# Mutants of an antibody Fv against a ParB/Sulfiredoxin domain-containing protein

The target was a ParB/Sulfiredoxin domain-containing protein from Actinomycetes.

Target sequence: MTWEELVAANPEVIRRTLPLVPWRIELLWRLDLPVRRVAVRELEWLFDLPLWQRDGVRFQVSPRQVRTNPERFPDHYRRVMESDLEYPIHLVEHNGRLVVLDGFHRLLKASVLGLAEIDAMVLSQADLRSVCADGR

Starting Fv, each chain numbered sequentially: VH: QVQLQQSGAELVRPGTSVKISCKASGYTFKFYWQGWVKQRPGHGLEWIGDILALNKKINYNEKFKGKATLTADTSSSTAYMQLSSLTSEDSAVYFCATGVIPFAYWGQGTTLTVSS VL: DIQMTQSSSSFSVSLGDRTTITCKASEDIDDDVAWFQQKPGNAPRLLISGATDLMTGVPSRFSGSGSGKDYTLSITSLQTEDVATYYCQQYYSYPRTFGGGTKLEIK

A model of the two together, with the target as the first chain:
């Protein structure tokens, strides 16, 4: 499957909101960026994105649905609550707003726990290119 | 199925204390907020506070600080609210509720009557 | 504290009619609004969260709308079991606050 086909499979709201570039998780973990505290409320608008599968069908469930109805999405809620907040989430500025590259489960956990802030690494555009397969 | 079972009605004298219990089943107790709401005729619903056993965080409505004390016992899956220095103004139905936000599951209520 | 105001404390409606109940917040609450139904002797029942999101098992004749400070609960075909008091609640900030309630009665 080409990258263009993977991007096209996303709902339009996700394509408009997230930088759908081929970043690689193993490269992301190797970044040595300062950890910052970021307000959870600044990122909660992202909870409306239909990021998660239901019954094997992608893009069906939003983090907000899981937060409101955790008993309806027990596998997703378990993954949220099992995530480890010792690991900072990864953010990047996209279209003038801060968005999540990696760590939606950890971000939702922080919200569930009533935390005002979460630890994050904020990527520059150059950092983002350095973690993409195409940027090599 | 999520269930919250509250302790029974209480008739108590002014100046005493009471402890109302809320036993939870059907979910992982420590992962959910346990909240408390007061209802008096003519006063609607008042949020008292909530507690999350996982991180021991407690939020109180300022109006109820010093009146209400919230605790949770994960081993018995039971939330407690102690009301102190009782007056007739504390006569009400008290509900426990649970969830993340907002609270979807409610106990049956506990009627407290403070009478001389 | 964010005040939630329900301007009507009660009103009578006919079976099958469309009914609306309004709630006004003292400040913008970013759709962090819940609607509860309460019948005498019972606990509140959550109907709607996030201003518009219908909870599982709630009949589709219930809907929510609004934004900013102004929110509405609608019932499109009133049934006898809908006779109750309805409360809005904001959960944008602590303390959580409820509206004063709106009691529906059948004509």

All structures and effects described here were computed by structure prediction, not measured, and real binding may differ.

1. Heavy A104N was predicted to boost binding. Ala104, in CDR-H3, had made no steady contact, whereas the asparagine hydrogen-bonded to the backbone of target Thr68. Heavy Val2 and Phe31 also gained packing on target Glu71 and Tyr77, respectively. The short amide probably helped by anchoring the loop, and this mutant became the parent.

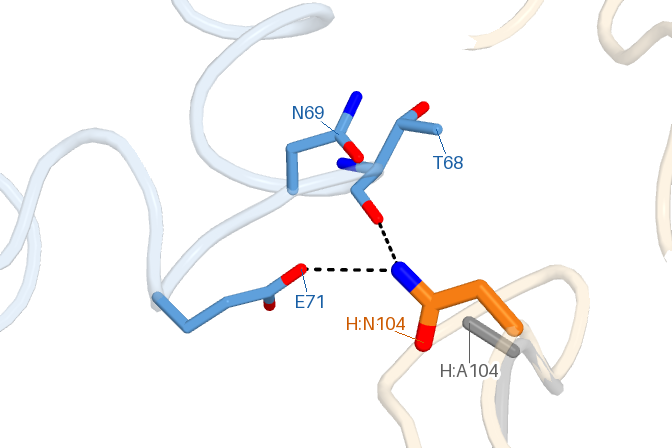
Heavy A104N beside target Thr68, Asn69 and Glu71, with the old side chain gray, the new one orange and the target blue. Dashes in these pictures mark polar contacts in a single prediction; the text goes by what most predictions agree on, which may be fewer bonds.

2. With heavy V100A, predicted binding was much stronger. Like valine, the CDR-H3 alanine lay against target Arg67, Tyr77 and Val112. Heavy Phe31 gained contacts with target Arg78 and Glu82, and heavy Trp33 with target Leu113, while heavy Leu52 and Lys57 lost theirs. The smaller side chain may have let the Fv settle more snugly. The mutation was kept.

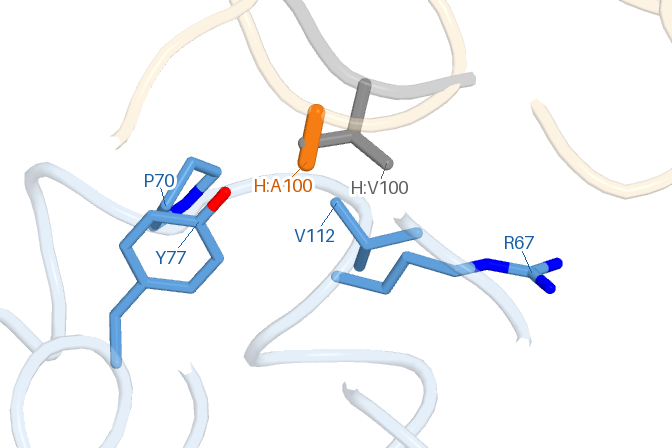
Heavy V100A among target Arg67, Pro70, Tyr77 and Val112.

3. Light D31V left predicted binding essentially unchanged. Neither aspartate nor valine at this CDR-L1 position touched the target consistently, which probably explains the tolerance. Elsewhere, light Thr56 traded packing on target Arg72 for a hydrogen bond, and heavy Ile101 lost contact with target Val112. The parent was retained.

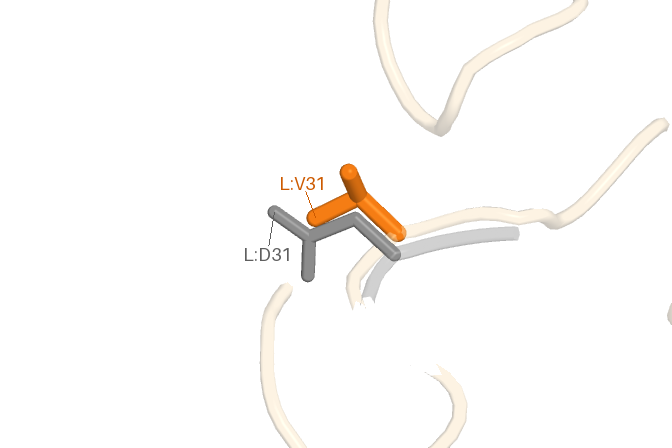
Light D31V, with no target residue near enough to be drawn.

4. Light Y92W also made little difference to predicted binding and was not adopted. Both CDR-L3 aromatics rested against target Arg41 and hydrogen-bonded to it through their backbone. The larger ring apparently offered the arginine nothing that tyrosine had not.

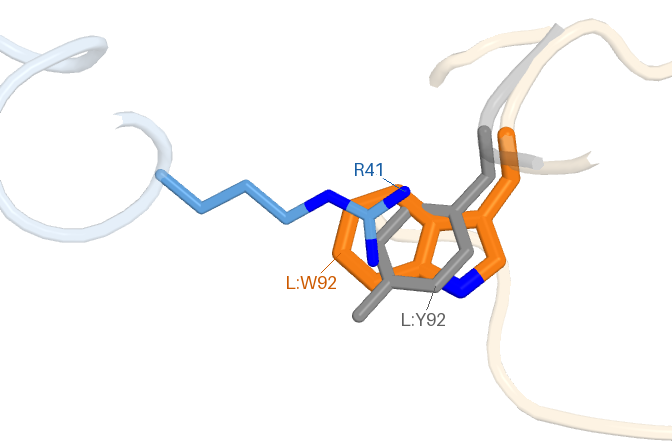
Light Y92W next to target Arg41.

5. Heavy A100V + light D32Y was predicted to diminish binding sharply, and the complex could not be modelled reliably. The pair restored the less favorable valine and removed the salt bridge from light Asp32, in CDR-L1, to target Arg41, although it also removed a like charge near target Glu44. The valine probably contributed, but the tyrosine's share was not isolated. Both were discarded.

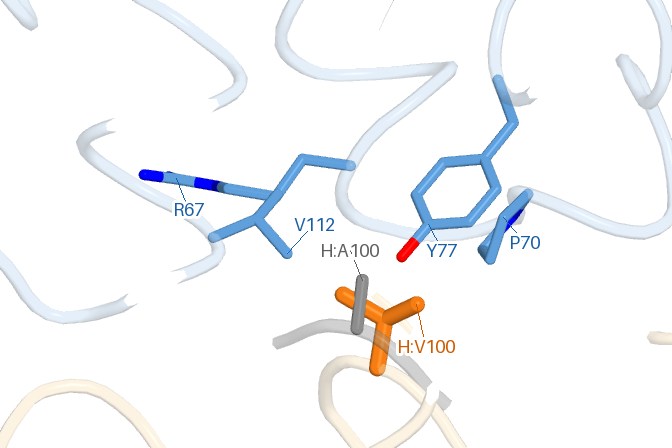
Heavy A100V with target Arg67, Pro70, Tyr77 and Val112.

6. Predicted binding was stronger with heavy I101L + Y105I, both in CDR-H3. Ile101 had touched target Arg67 and Val112; leucine kept only Arg67 but added a backbone-to-backbone hydrogen bond with it. Ile105 still lay against target Glu71, without the tyrosine's hydrogen bond, and light Asp32 no longer sat close to target Glu44. A better-seated loop could explain the gain, though neither mutation could be credited alone. This mutant became the parent.

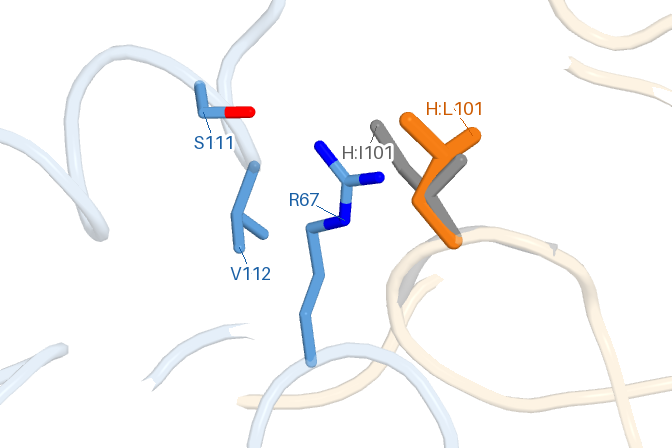
Heavy I101L near target Arg67, Ser111 and Val112.

7. Heavy Y32M + light T56E had no clear effect on predicted binding. In CDR-H1, methionine preserved the tyrosine's packing on target Pro70 and Tyr77 but lost its hydrogen bonds to the backbone of Pro70 and Glu71. In CDR-L2, glutamate kept the threonine's contact with target Arg72 and added a salt bridge. Loss and gain may have cancelled, or both may have been minor. Neither mutation was kept.

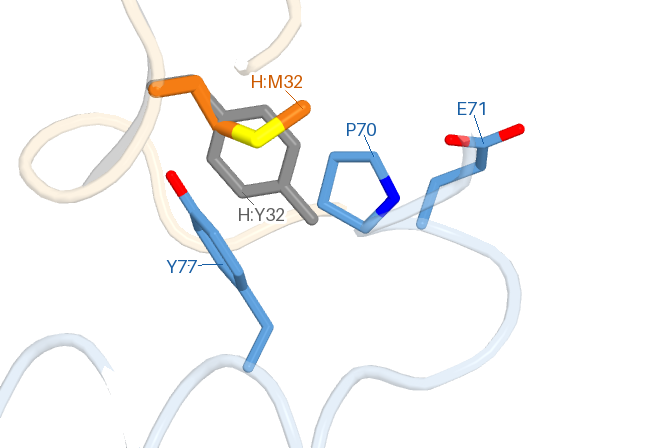
Heavy Y32M beside target Pro70, Glu71 and Tyr77.

8. Heavy N104Y made predicted binding much weaker and was dropped. In the parent, Asn104 hydrogen-bonded to both the target Thr68 backbone and Glu71. Tyrosine gave up these bonds and instead lay against target Pro70 and Glu71. The site seemed to need a compact polar group, for which a bulky ring was a poor substitute.

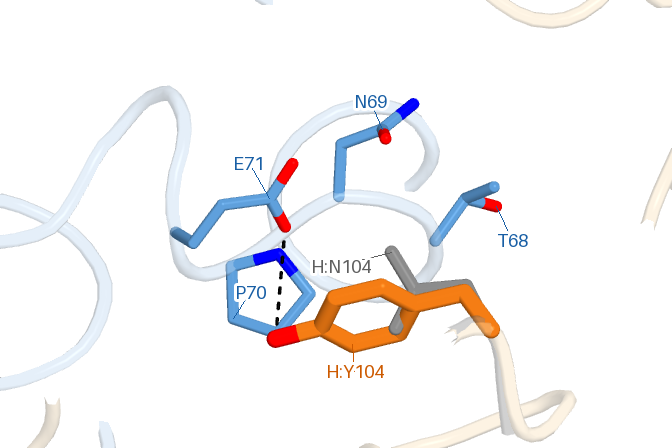
Heavy N104Y alongside target Thr68, Asn69, Pro70 and Glu71.

9. Heavy Y32E was predicted to diminish binding greatly, leaving no dependable model of the complex. Tyrosine and methionine had both covered target Pro70 and Tyr77. A carboxylate would be costly to bury against those rings and might be repelled by target Glu71. The parent stood.

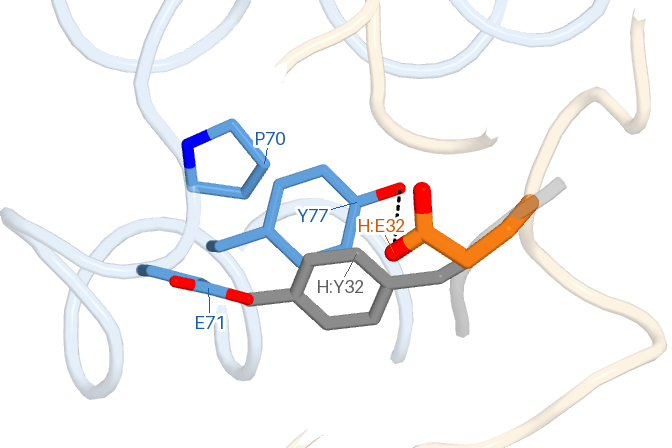
Heavy Y32E with target Pro70, Glu71 and Tyr77.

10. Predicted binding was far weaker with light S49I, which was set aside. This framework serine had only grazed target Thr68, and isoleucine packed against it. However, heavy Tyr32 lost its hydrogen bond to the target Glu71 backbone, and heavy Leu101 lost its bond to target Arg67. The added bulk may have wedged the partners out of alignment.

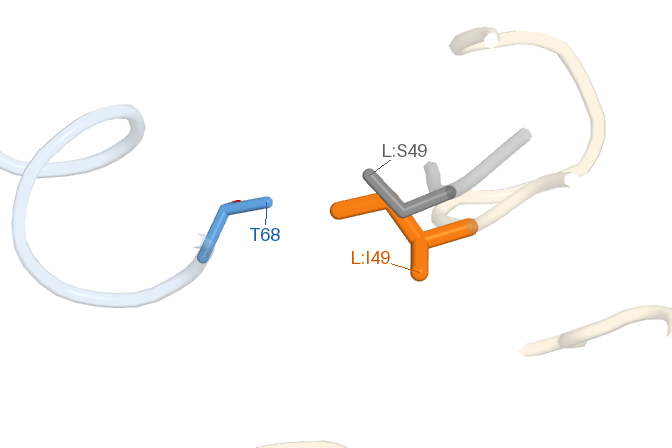
Light S49I next to target Thr68.

11. Heavy N104Y + light Y92D was predicted to diminish binding severely and was not carried forward. Heavy Tyr104 again replaced two hydrogen bonds with packing. Light Asp92, despite its complementary charge, scarcely reached target Arg41, and the salt bridge from light Asp32 also disappeared. Since heavy N104Y alone had caused a large loss, the aspartate's own effect remained uncertain.

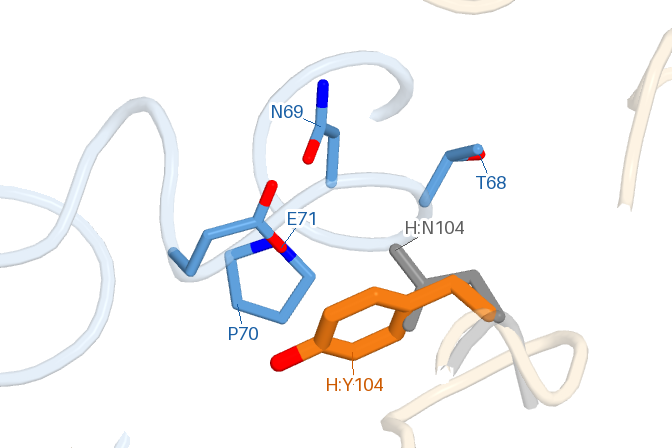
Heavy N104Y near target Thr68, Asn69, Pro70 and Glu71.

12. With heavy L54M + I105R, predicted binding was weaker. Methionine in CDR-H2 touched target Met81 just as leucine had, while arginine exchanged the isoleucine's packing on target Glu71 for a salt bridge. These contacts did not explain the decline, and neither mutation could be singled out. The parent was retained.

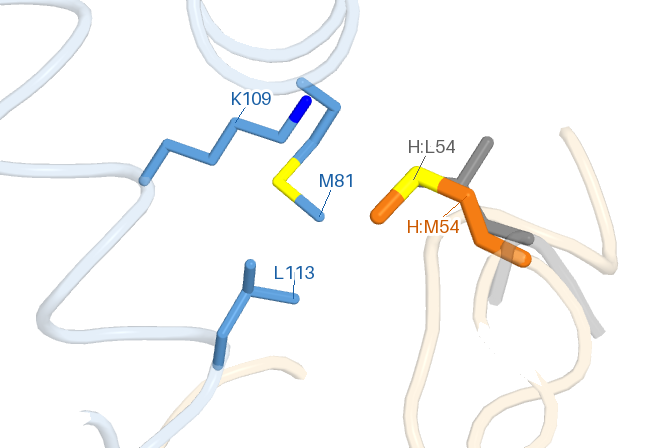
Heavy L54M among target Met81, Lys109 and Leu113.

13. Heavy W33D made predicted binding far weaker, with no trustworthy placement of the Fv. The CDR-H1 tryptophan had hydrogen-bonded to the backbone of target Val112 and covered Leu113. A short, charged aspartate could presumably replace neither the indole's hydrogen-bond donor nor its nonpolar face. It was discarded.

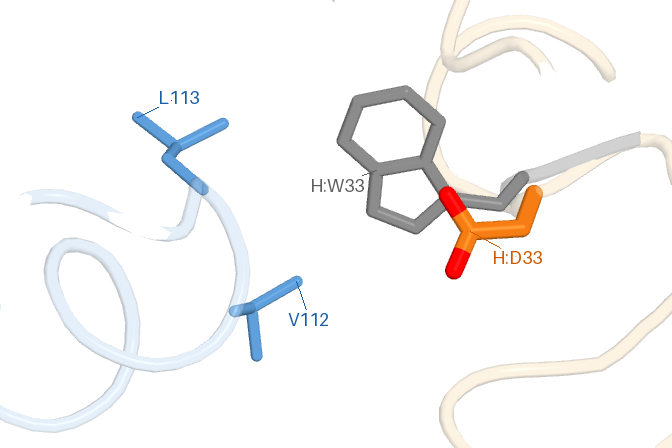
Heavy W33D beside target Val112 and Leu113.

14. Heavy L101E + light Y92R was predicted to diminish binding markedly. Heavy Glu101 formed no salt bridge with target Arg67 and lost the leucine's backbone bond and most of its contact. Light Arg92 kept the tyrosine's contacts with target Arg41 but put a positive charge beside it. Heavy Phe31, Tyr32 and Ala100 each lost a contact, though Ala100 gained target Thr68. Either lost packing or repulsion could have been responsible, and neither mutation was kept.

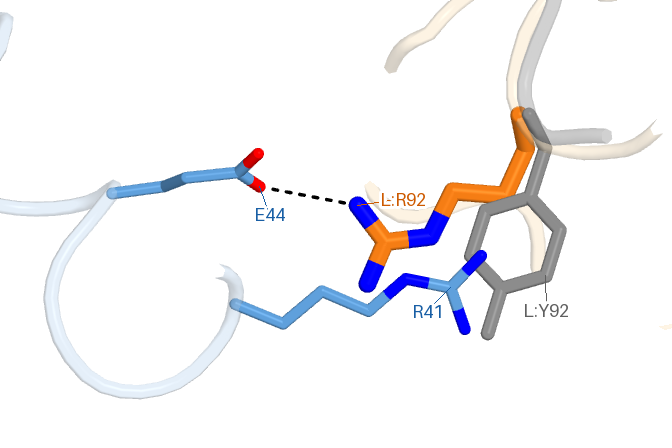
Light Y92R with target Arg41 and Glu44.

15. Light M55H left predicted binding about the same. The CDR-L2 methionine had rested on target Thr68, whereas histidine hydrogen-bonded to the adjacent Asn69. One modest contact apparently replaced another, and the parent stayed in place.

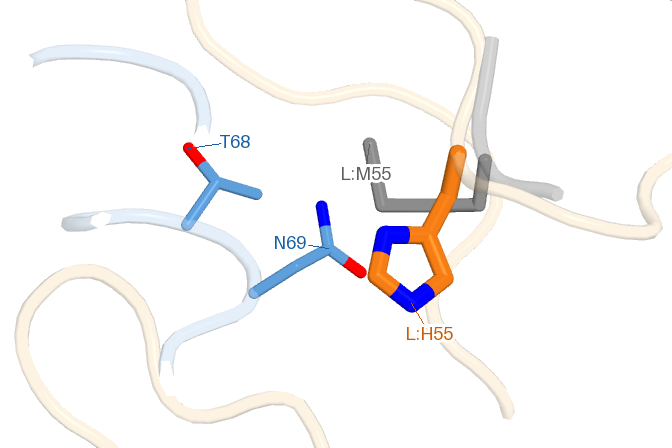
Light M55H near target Thr68 and Asn69.

The best design overall was mutant 6, carrying heavy V100A + I101L + A104N + Y105I, all in CDR-H3, with the light chain unaltered. Its interface was modelled with confidence, and its predicted binding was far stronger than that of the starting Fv.

Final sequence: VH: QVQLQQSGAELVRPGTSVKISCKASGYTFKFYWQGWVKQRPGHGLEWIGDILALNKKINYNEKFKGKATLTADTSSSTAYMQLSSLTSEDSAVYFCATGALPFNIWGQGTTLTVSS VL: DIQMTQSSSSFSVSLGDRTTITCKASEDIDDDVAWFQQKPGNAPRLLISGATDLMTGVPSRFSGSGSGKDYTLSITSLQTEDVATYYCQQYYSYPRTFGGGTKLEIK

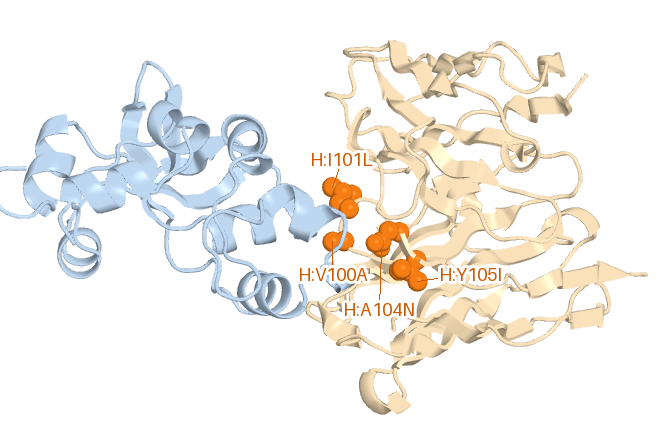
The final complex, with the target pale blue, the Fv pale orange and the mutated side chains as orange spheres.

The predictions favored a compact CDR-H3 fitted against target residues 67 to 71. Heavy position 100 did best with a small alanine among target Arg67, Pro70, Tyr77 and Val112, and heavy 104 with an asparagine bonding to target Thr68 and Glu71. Leucine at heavy 101 and isoleucine at heavy 105 were favored as a pair.

Around that loop, the models preferred large, uncharged side chains: heavy Tyr32 on target Pro70 and Tyr77, and heavy Trp33 on target Val112 and Leu113. Heavy Phe31 covered target Tyr77 and Met81 but was never varied. Target Arg41 was met by an aromatic at light 92 and by salt bridges from light Asp30 and Asp32, whose separate value was untested. Light 31 and 55 tolerated the substitutions tried.

The predictions argued against acidic residues at heavy 32 and 33, and against added bulk at heavy 100, heavy 104 and light 49. No mutant that introduced a charge opposite a charged target residue improved predicted binding, although each carried a second mutation. Close fit and hydrogen bonds to the target's backbone appeared to be the better guides.